Nanobody variants against cytochrome b-c1 complex subunit 7

The target is cytochrome b-c1 complex subunit 7 from Mesangiospermae.

Target sequence: MASLLKAFIDPKKNFLARMHMKAISTRLRRYGLRYDDLYDQYYSMDIKEAMNRLPREVVDARNQRLKRAMDLSMKHEYLPKDLQAVQTPFRGYLQDMLALG

Starting nanobody, numbered sequentially along the chain: EVQLVESGGGLVQPGGSLRLSCAASGFSISTNPMGWFRQAPGQEREFVAWIDPYDFEKWYSDSAKGRFTISRDNAKNTVYLQMNSLKPEDTGVYFCAKKDDEYGDLPTKYSWGQGTQVTVSS

Predicted starting complex, target first:
């Protein structure tokens, strides 16, 4: 159901979807987060299983991003603009594992 | 081996245009974020433009926004920087960059090309 909906939505061809994705990208870049970092393993068994299958390097990097984001949030700061620009908020690591499961 | 070869620099009058090219080898630009930095003599490299294959938006420094356009040709494995309305302060060596921190490890790491000189003078 969710994957079929994603197939019908193309941000490059849908102006409103593109504006929404731009807003998400901007928020994620401010804190150096990826979209997949937002999945909460405690809300879904499928997410917990997918997290357990991730390589250690992927898990460690996720934890580093979350720690940095929490520190920035507690200080009421964002990443410097140049660093925001080079973030990869939509480079996934979890959704492919969920699709296989 | 990762290689980045910049070309297209030169001498241009203020208001002019140049198109820089970055030919990549040893990896695919279709799955790797890429961008451009520049460096004036005695200064640190500064961010200019960025393209992320996983994001539909392109990113520019404040000085580049509205004048420069980053693009790519996946078939040629080449990234471009179209520079319009050039100003003397755009003078410097322009470097192509590939982000090397695949998992987002800190600090950010890059592979660099040799650079191409851009000179804007009246």
């Amino acid at each position: 159901m969710a994957s079929l909906l994603k197939a019908f939505i193309d941000p490059k061809k849908n102006f409103l979807a593109r504006m929404h994705m731009k807003a998400i990208s901007t928020r994620l870049r401010r804190y150096g987060l990826r979209y997949d970092d937002l999945y909460d393993q405690y809300y879904s068994m499928d997410i917990k299983e997918a997290m357990n299958r991730l390589p250690r390097e992927v898990v460690d990097a996720r934890n580093q991003r979350l720690k940095r984001a929490m520190d920035l949030s507690m200080k009421h700061e964002y990443l410097p603009k140049d660093l925001q620009a080079v973030q990869t908020p939509f480079r996934g690591y979890l959704q492919d594992m969920l699709a296989l499961g | 081996e990762v290689q980045l070869v910049e070309s297209g620099g030169g001498l241009v009058q203020p208001g002019g245009s140049l198109r820089l090219s970055c030919a990549a080898s040893g990896f695919s630009i279709s799955t790797n974020p890429m961008g451009w930095f520049r460096q004036a003599p005695g200064q640190e490299r500064e961010f200019v433009a960025w393209i992320d294959p996983y994001d539909f938006e392109k990113w520019y420094s404040d000085s580049a926004k509205g004048r420069f356009t980053i693009s790519r040709d996946n078939a040629k494995n080449t990234v471009y920087l179209q520079m319009n309305s050039l100003k003397p302060e755009d003078t410097g060596v322009y470097f192509c960059a590939k982000k090397d921190d695949e998992y987002g490890d800190l600090p950010t790491k890059y592979s660099w090309g040799q650079g191409t000189q851009v000179t804007v003078s009246s």

Nothing here is measured in a lab: the structures are predicted, and each effect is judged by how a model rates the interface.

The first mutant, D55T+E57D, scores below the starting design, which stays as the template. In that design's CDR2, D55 hydrogen-bonds to target S25 and forms a salt bridge with target R29, while binder E57 pairs with target R18. Threonine removes one charge and aspartate shortens the reach of the other. Either could matter, but the mutant cannot be placed reliably on the target.

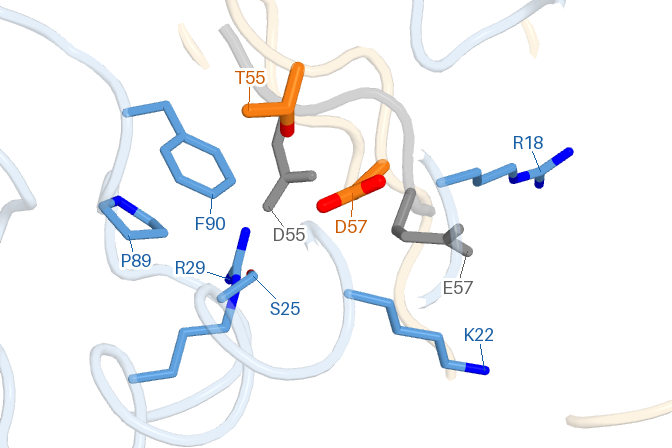
D55T+E57D laid onto the template's pose, with old side chains in gray, new ones in orange and target residues, including R18, K22, S25 and R29, in blue. Here and below, any dashes link polar atoms that lie close in one sampled model; the text follows the consensus of the predictions, so the two can differ.

With F56G+T108P, computed binding goes up. Binder F56 gives up its contact with target P11, and the glycine makes no lasting contact. In CDR3, T108 only grazes target L83 and V86, whereas proline rests against L83. Proline may suit this nonpolar patch and stiffen the loop, though the gain cannot be assigned to either substitution. Both enter the template.

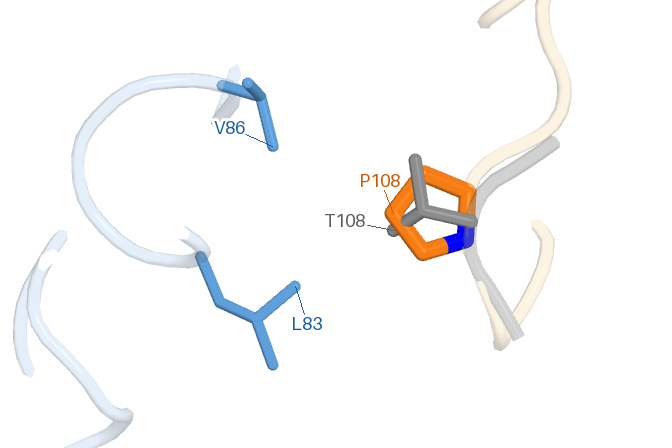
T108P beside target L83 and V86.

D52F+W59Y is predicted to bind far worse than the template. Binder D52 forms a salt bridge with target R29, and binder W59 lies against that arginine and target A85. The mutant has no dependable pose. Phenylalanine puts a bulky, uncharged ring where a small acid meets the arginine, a plausible cause that this pair cannot isolate.

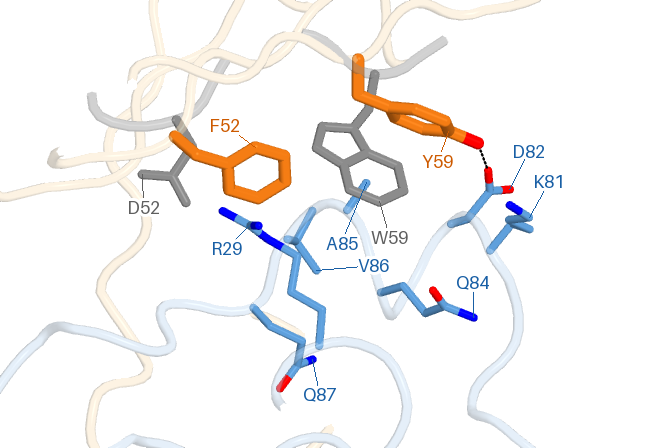
D52F+W59Y with target R29, D82, A85 and V86.

Predicted binding is also much weaker for D52W+W59H, which the model cannot position with confidence. Tryptophan cannot replace the salt bridge from binder D52 to target R29, and histidine offers less surface than W59 to target R29 and A85. Lost charge, crowding and poorer packing may all contribute.

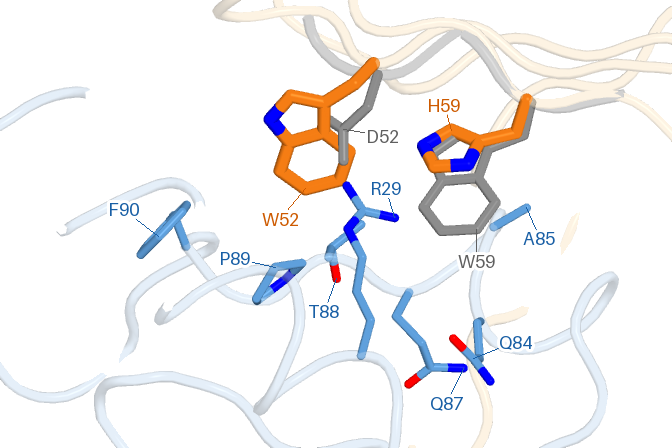
D52W+W59H laid onto the template's pose, near target R29, A85, Q87 and T88.

D52Q alone scores below the template. Glutamine trades the salt bridge to target R29 for hydrogen bonds to the backbone of target A85 and Q87. Binder D55 also loses its bonds to target S25 and R29, although binder E57 picks up the arginine. The aspartate at 52 therefore seems to help organize its neighbours as well as supply a charge.

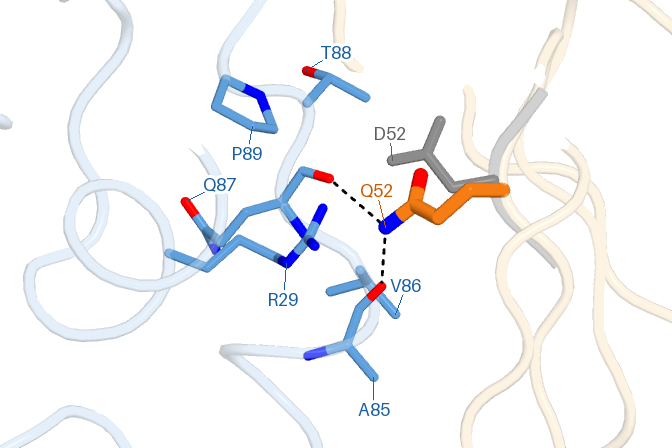
D52Q among target R29, A85 and Q87.

D105E is predicted to bind better and is carried forward. In CDR3, D105 has no consistent partner, and the longer glutamate just reaches target R68. Bringing a negative charge nearer that arginine may help, but so faint a contact does not fully explain the gain.

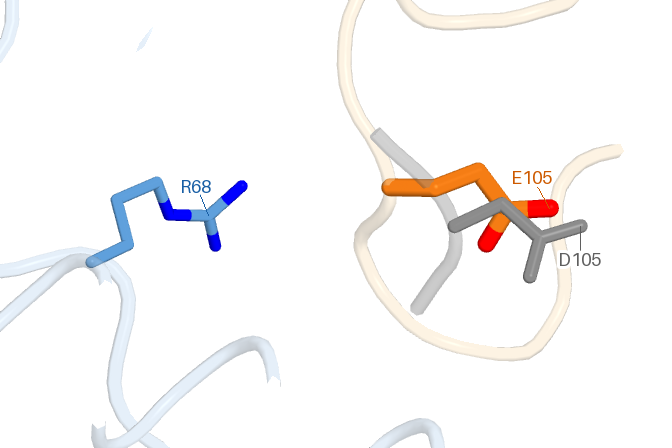
D105E next to target R68.

Computed binding goes down with P108L. Proline sits against target L83, while leucine only brushes target L83, V86 and Q87. Contacts shift elsewhere too: the binder gains backbone hydrogen bonds to target Q64 and R65 but loses hydrogen bonds to target R34 and R91. This suggests that proline's shape or rigidity matters more than nonpolar bulk.

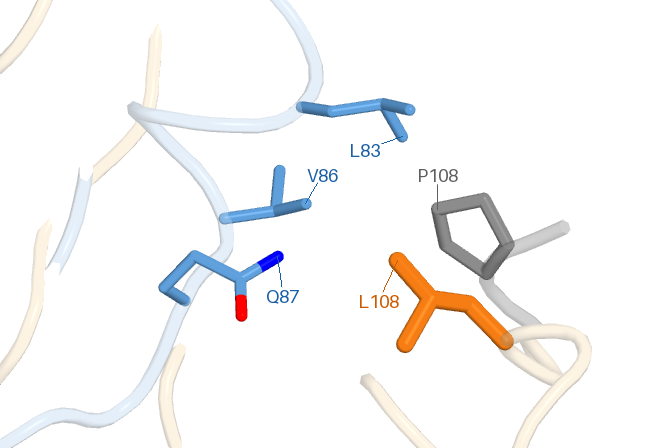
P108L with target L83, V86 and Q87.

The binder substitution E57M scores about level with the template and is not kept. The glutamate lies against target K22, and methionine makes only glancing contact with target K22, S25, T26 and R29. Binder W50 gains contact with target A85 as binder Y54 loses its hydrogen bond to target R91. These shifts may cancel, and the charge at 57 appears dispensable in this template.

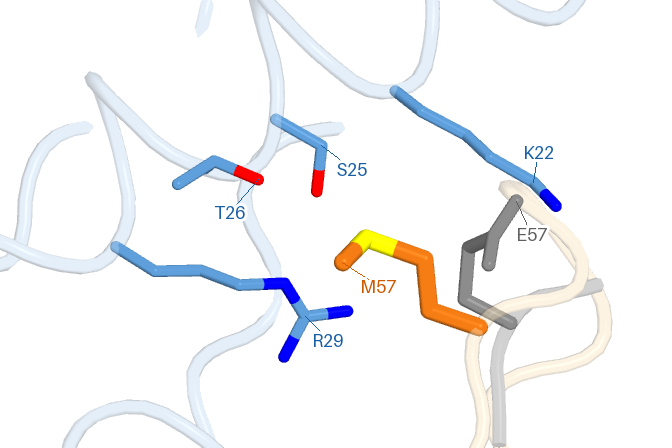
Binder E57M beside target K22, S25, T26 and R29.

D55P makes predicted binding much weaker. Proline keeps the contact with target F90 but loses the hydrogen bond to target S25 and the salt bridge to target R29. Binder E57 takes over those partners without rescuing the mutant, and binder Y54 loses contact with target T88 and R91. Besides removing the acid, proline probably distorts the CDR2 turn.

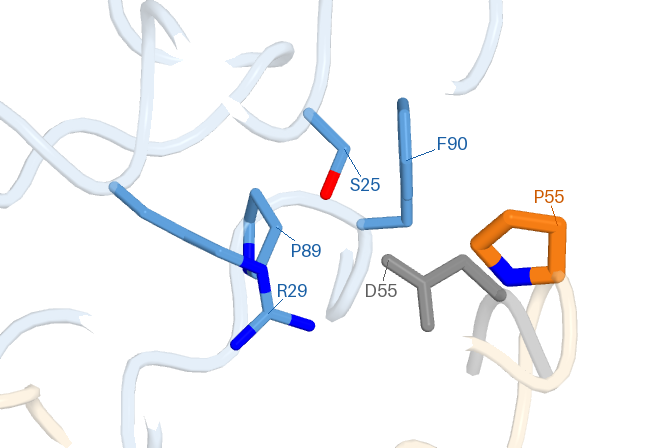
D55P with target S25, R29, P89 and F90.

D52Q, repeated on the template that now carries E105, scores far below it. The template's D52 pairs with target R29 and touches target T88, and this time the glutamine mutant yields no trustworthy pose. The direction agrees with the earlier result, but the contacts do not explain the larger drop.

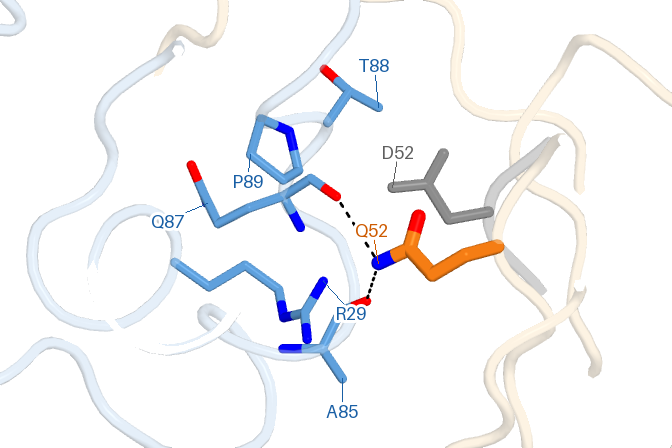
D52Q near target R29, A85, Q87 and T88.

For W59Y+E102D, predicted binding is stronger, and the mutant becomes the template. Tyrosine preserves the tryptophan's packing against target R29 and A85 and adds a hydrogen bond to R29. In CDR3, D102 keeps the backbone hydrogen bond to target R34 and adds a salt bridge to target R91, although binder Y54 loses its hydrogen bond to R91. Either new polar contact could account for the gain. Since Y59 is accommodated here, D52F is the likelier cause of the drop with D52F+W59Y.

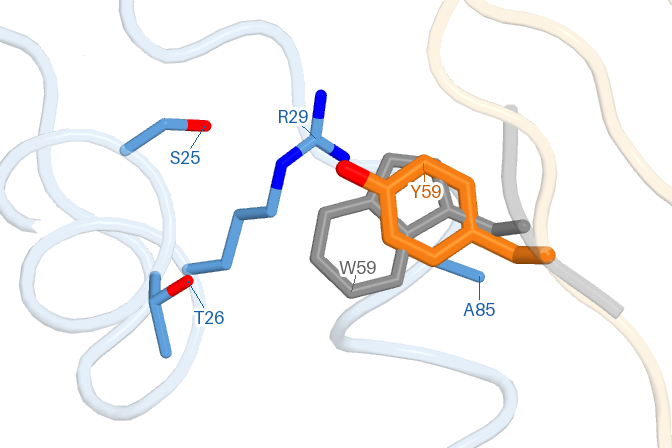
W59Y beside target S25, T26, R29 and A85.

Computed binding goes up with G104D, which joins the template. Glycine offers only a backbone hydrogen bond to target R68. Aspartate retains it, forms a salt bridge with target R34, fits against target Q87 and T88, and hydrogen-bonds to both the backbone and side chain of T88. Binder Y54 also regains contact with target T88 and R91. The acid appears to fill a polar site that glycine leaves empty, with a positive charge and hydrogen-bond donors within reach.

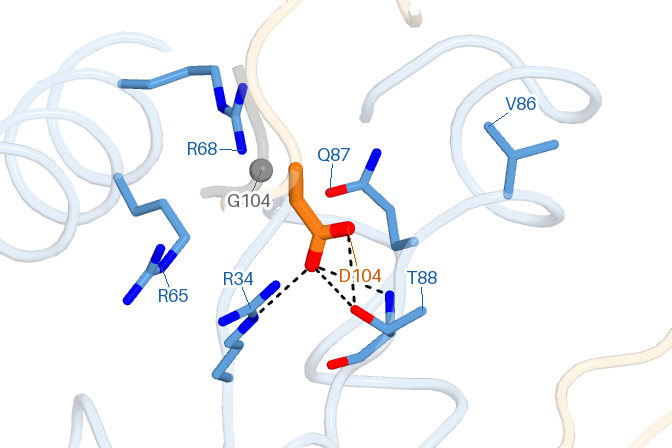
G104D among target R34, R68, Q87 and T88.

Lengthening that side chain with D104E gives a mutant predicted to bind worse. Glutamate keeps the salt bridge to target R34 and the hydrogen bonds to target R68 and T88, and adds packing against target R34 and R65. The contacts alone do not explain the loss, though the extra methylene may be a strained fit in a site that suits aspartate.

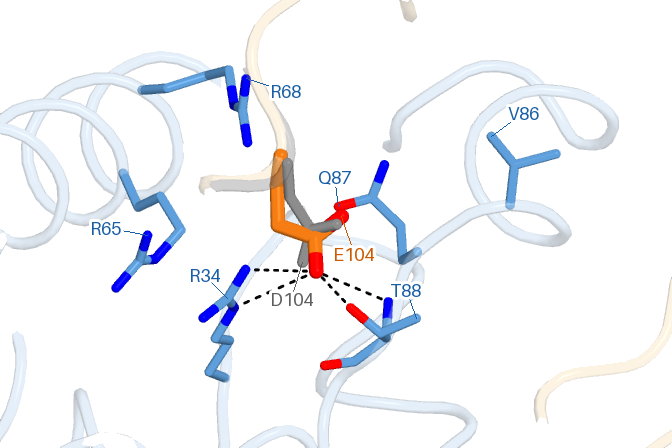
D104E among target R34, R65, R68, Q87 and T88.

D52V scores below the template. Valine is close to aspartate in size but cannot form the salt bridge, and it only skims target R29, A85, Q87 and T88. Binder D55 loses its hydrogen bond to target S25 as well. Small size alone thus seems insufficient at position 52.

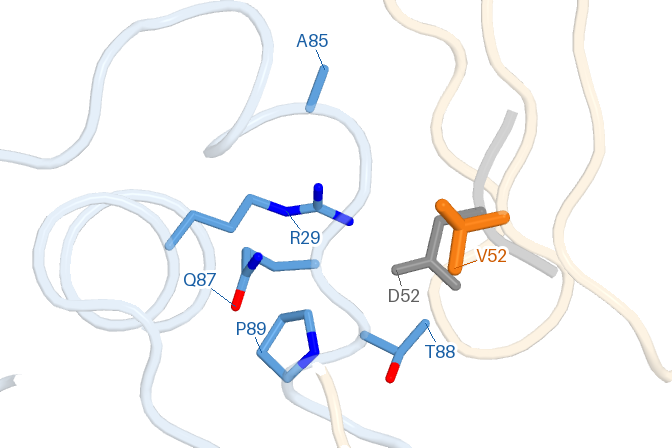
D52V with target R29, A85, Q87 and T88.

With D52Q+L106Y, computed binding falls sharply. The substitutions remove the acid that pairs with target R29 and enlarge the CDR3 leucine that lies against target R68 and L83. No reliable pose shows what the new residues do. D52Q is costly by itself, so this mutant says little about tyrosine at 106.

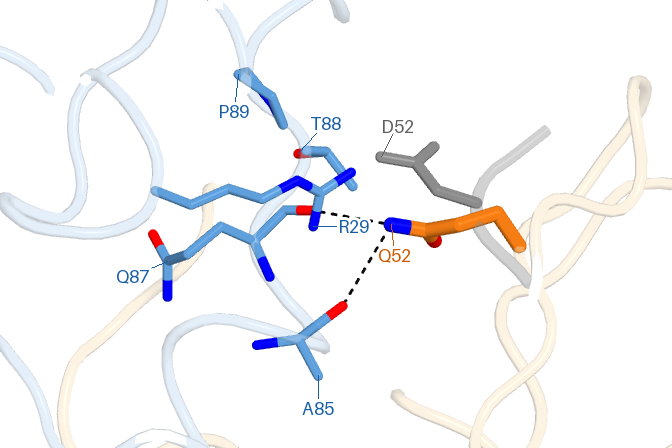
The D52Q substitution of D52Q+L106Y, near target R29, A85 and T88.

D52Y+E57Q is predicted to bind far worse. In the template, D52 pairs with target R29 and binder E57 rests on target K22. The mutant neutralizes both acids, and its placement is too uncertain to read. Given that methionine is tolerated at 57, the aromatic ring at 52 is the more probable cause.

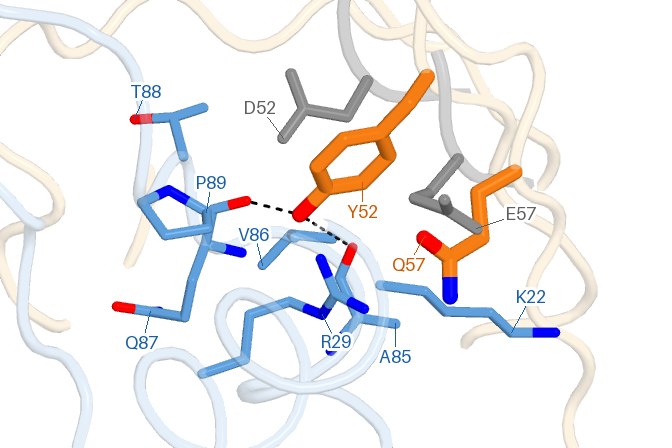
D52Y+E57Q with target K22, R29, A85 and T88.

Predicted binding is weaker for Y103F+D104G. Phenylalanine still lies along the target helix at E57 and A61 and keeps the backbone hydrogen bond to target R65, but it lacks the hydroxyl that bonds to target E57. Glycine gives up the aspartate's contacts with target R34, Q87 and T88. Undoing G104D could explain the loss unaided, so the value of the hydroxyl remains open.

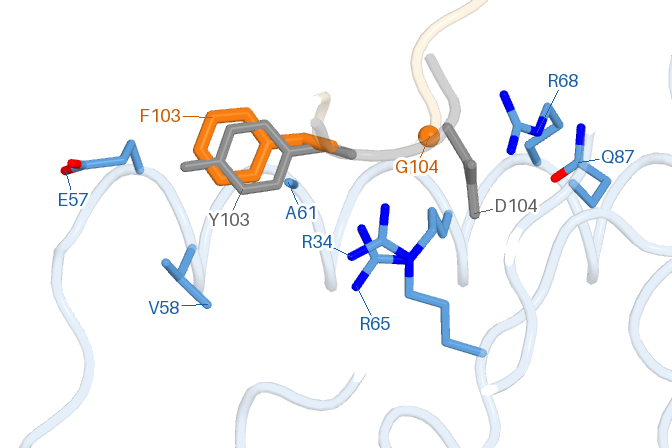
Y103F+D104G with target R34, E57, A61, R65 and R68.

L106W scores below the template. Leucine contacts both target R68 and L83, whereas tryptophan retains only L83. The indole is probably too large to settle between them as the leucine does.

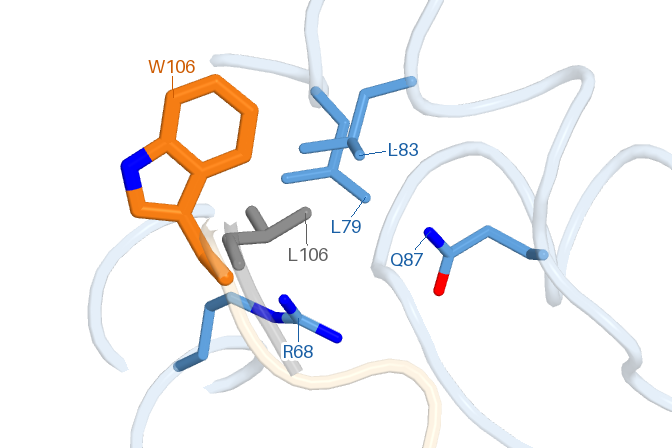
L106W beside target R68, L79, L83 and Q87.

The best design overall is the template carrying F56G+W59Y+E102D+G104D+D105E+T108P. It is predicted to bind far better than the starting nanobody, and its interface is modelled with confidence.

Final sequence: EVQLVESGGGLVQPGGSLRLSCAASGFSISTNPMGWFRQAPGQEREFVAWIDPYDGEKYYSDSAKGRFTISRDNAKNTVYLQMNSLKPEDTGVYFCAKKDDDYDELPPKYSWGQGTQVTVSS

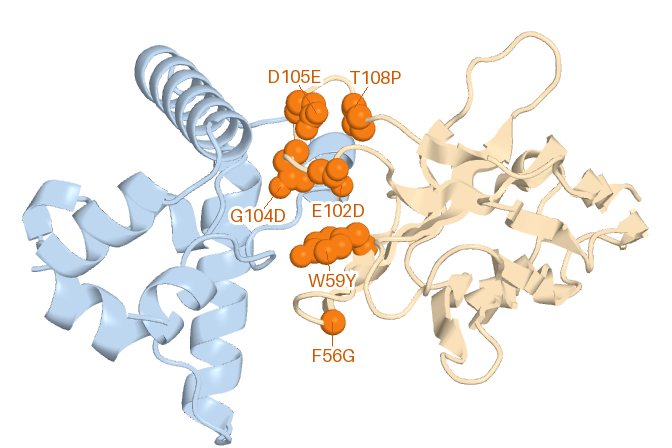
The whole final complex, with the target in pale blue, the binder in pale orange and the side chains that differ from the start as orange spheres.

Against this target, the predictions favor short acidic side chains facing its arginines. In CDR2, binder D52 and D55 both pair with target R29, and every mutant that replaces either scores lower. In CDR3, aspartate at 104 engages target R34 and T88 and is preferred to both glycine and glutamate. Glutamate is preferred to aspartate at 105, near target R68. Binder Y59 and D102, which bond to target R29 and R91 respectively, are favored as a pair.

Around these polar contacts, the predictions favor compact nonpolar residues near target L83: leucine at binder 106 and proline at 108. Binder Y54 against target T88, F90 and R91, and binder Y103 along the target helix from E57 to R65, also carry the modelled interface. So do binder F47, W50 and K99 around target A85 and V86, although these three and Y54 are untested by substitution. Binder positions 56 and 57 look more forgiving, accepting glycine and methionine respectively. The predictions argue against uncharged residues at 52, whether small, polar or aromatic, and against proline at 55, a longer or absent side chain at 104, tryptophan at 106 and leucine at 108.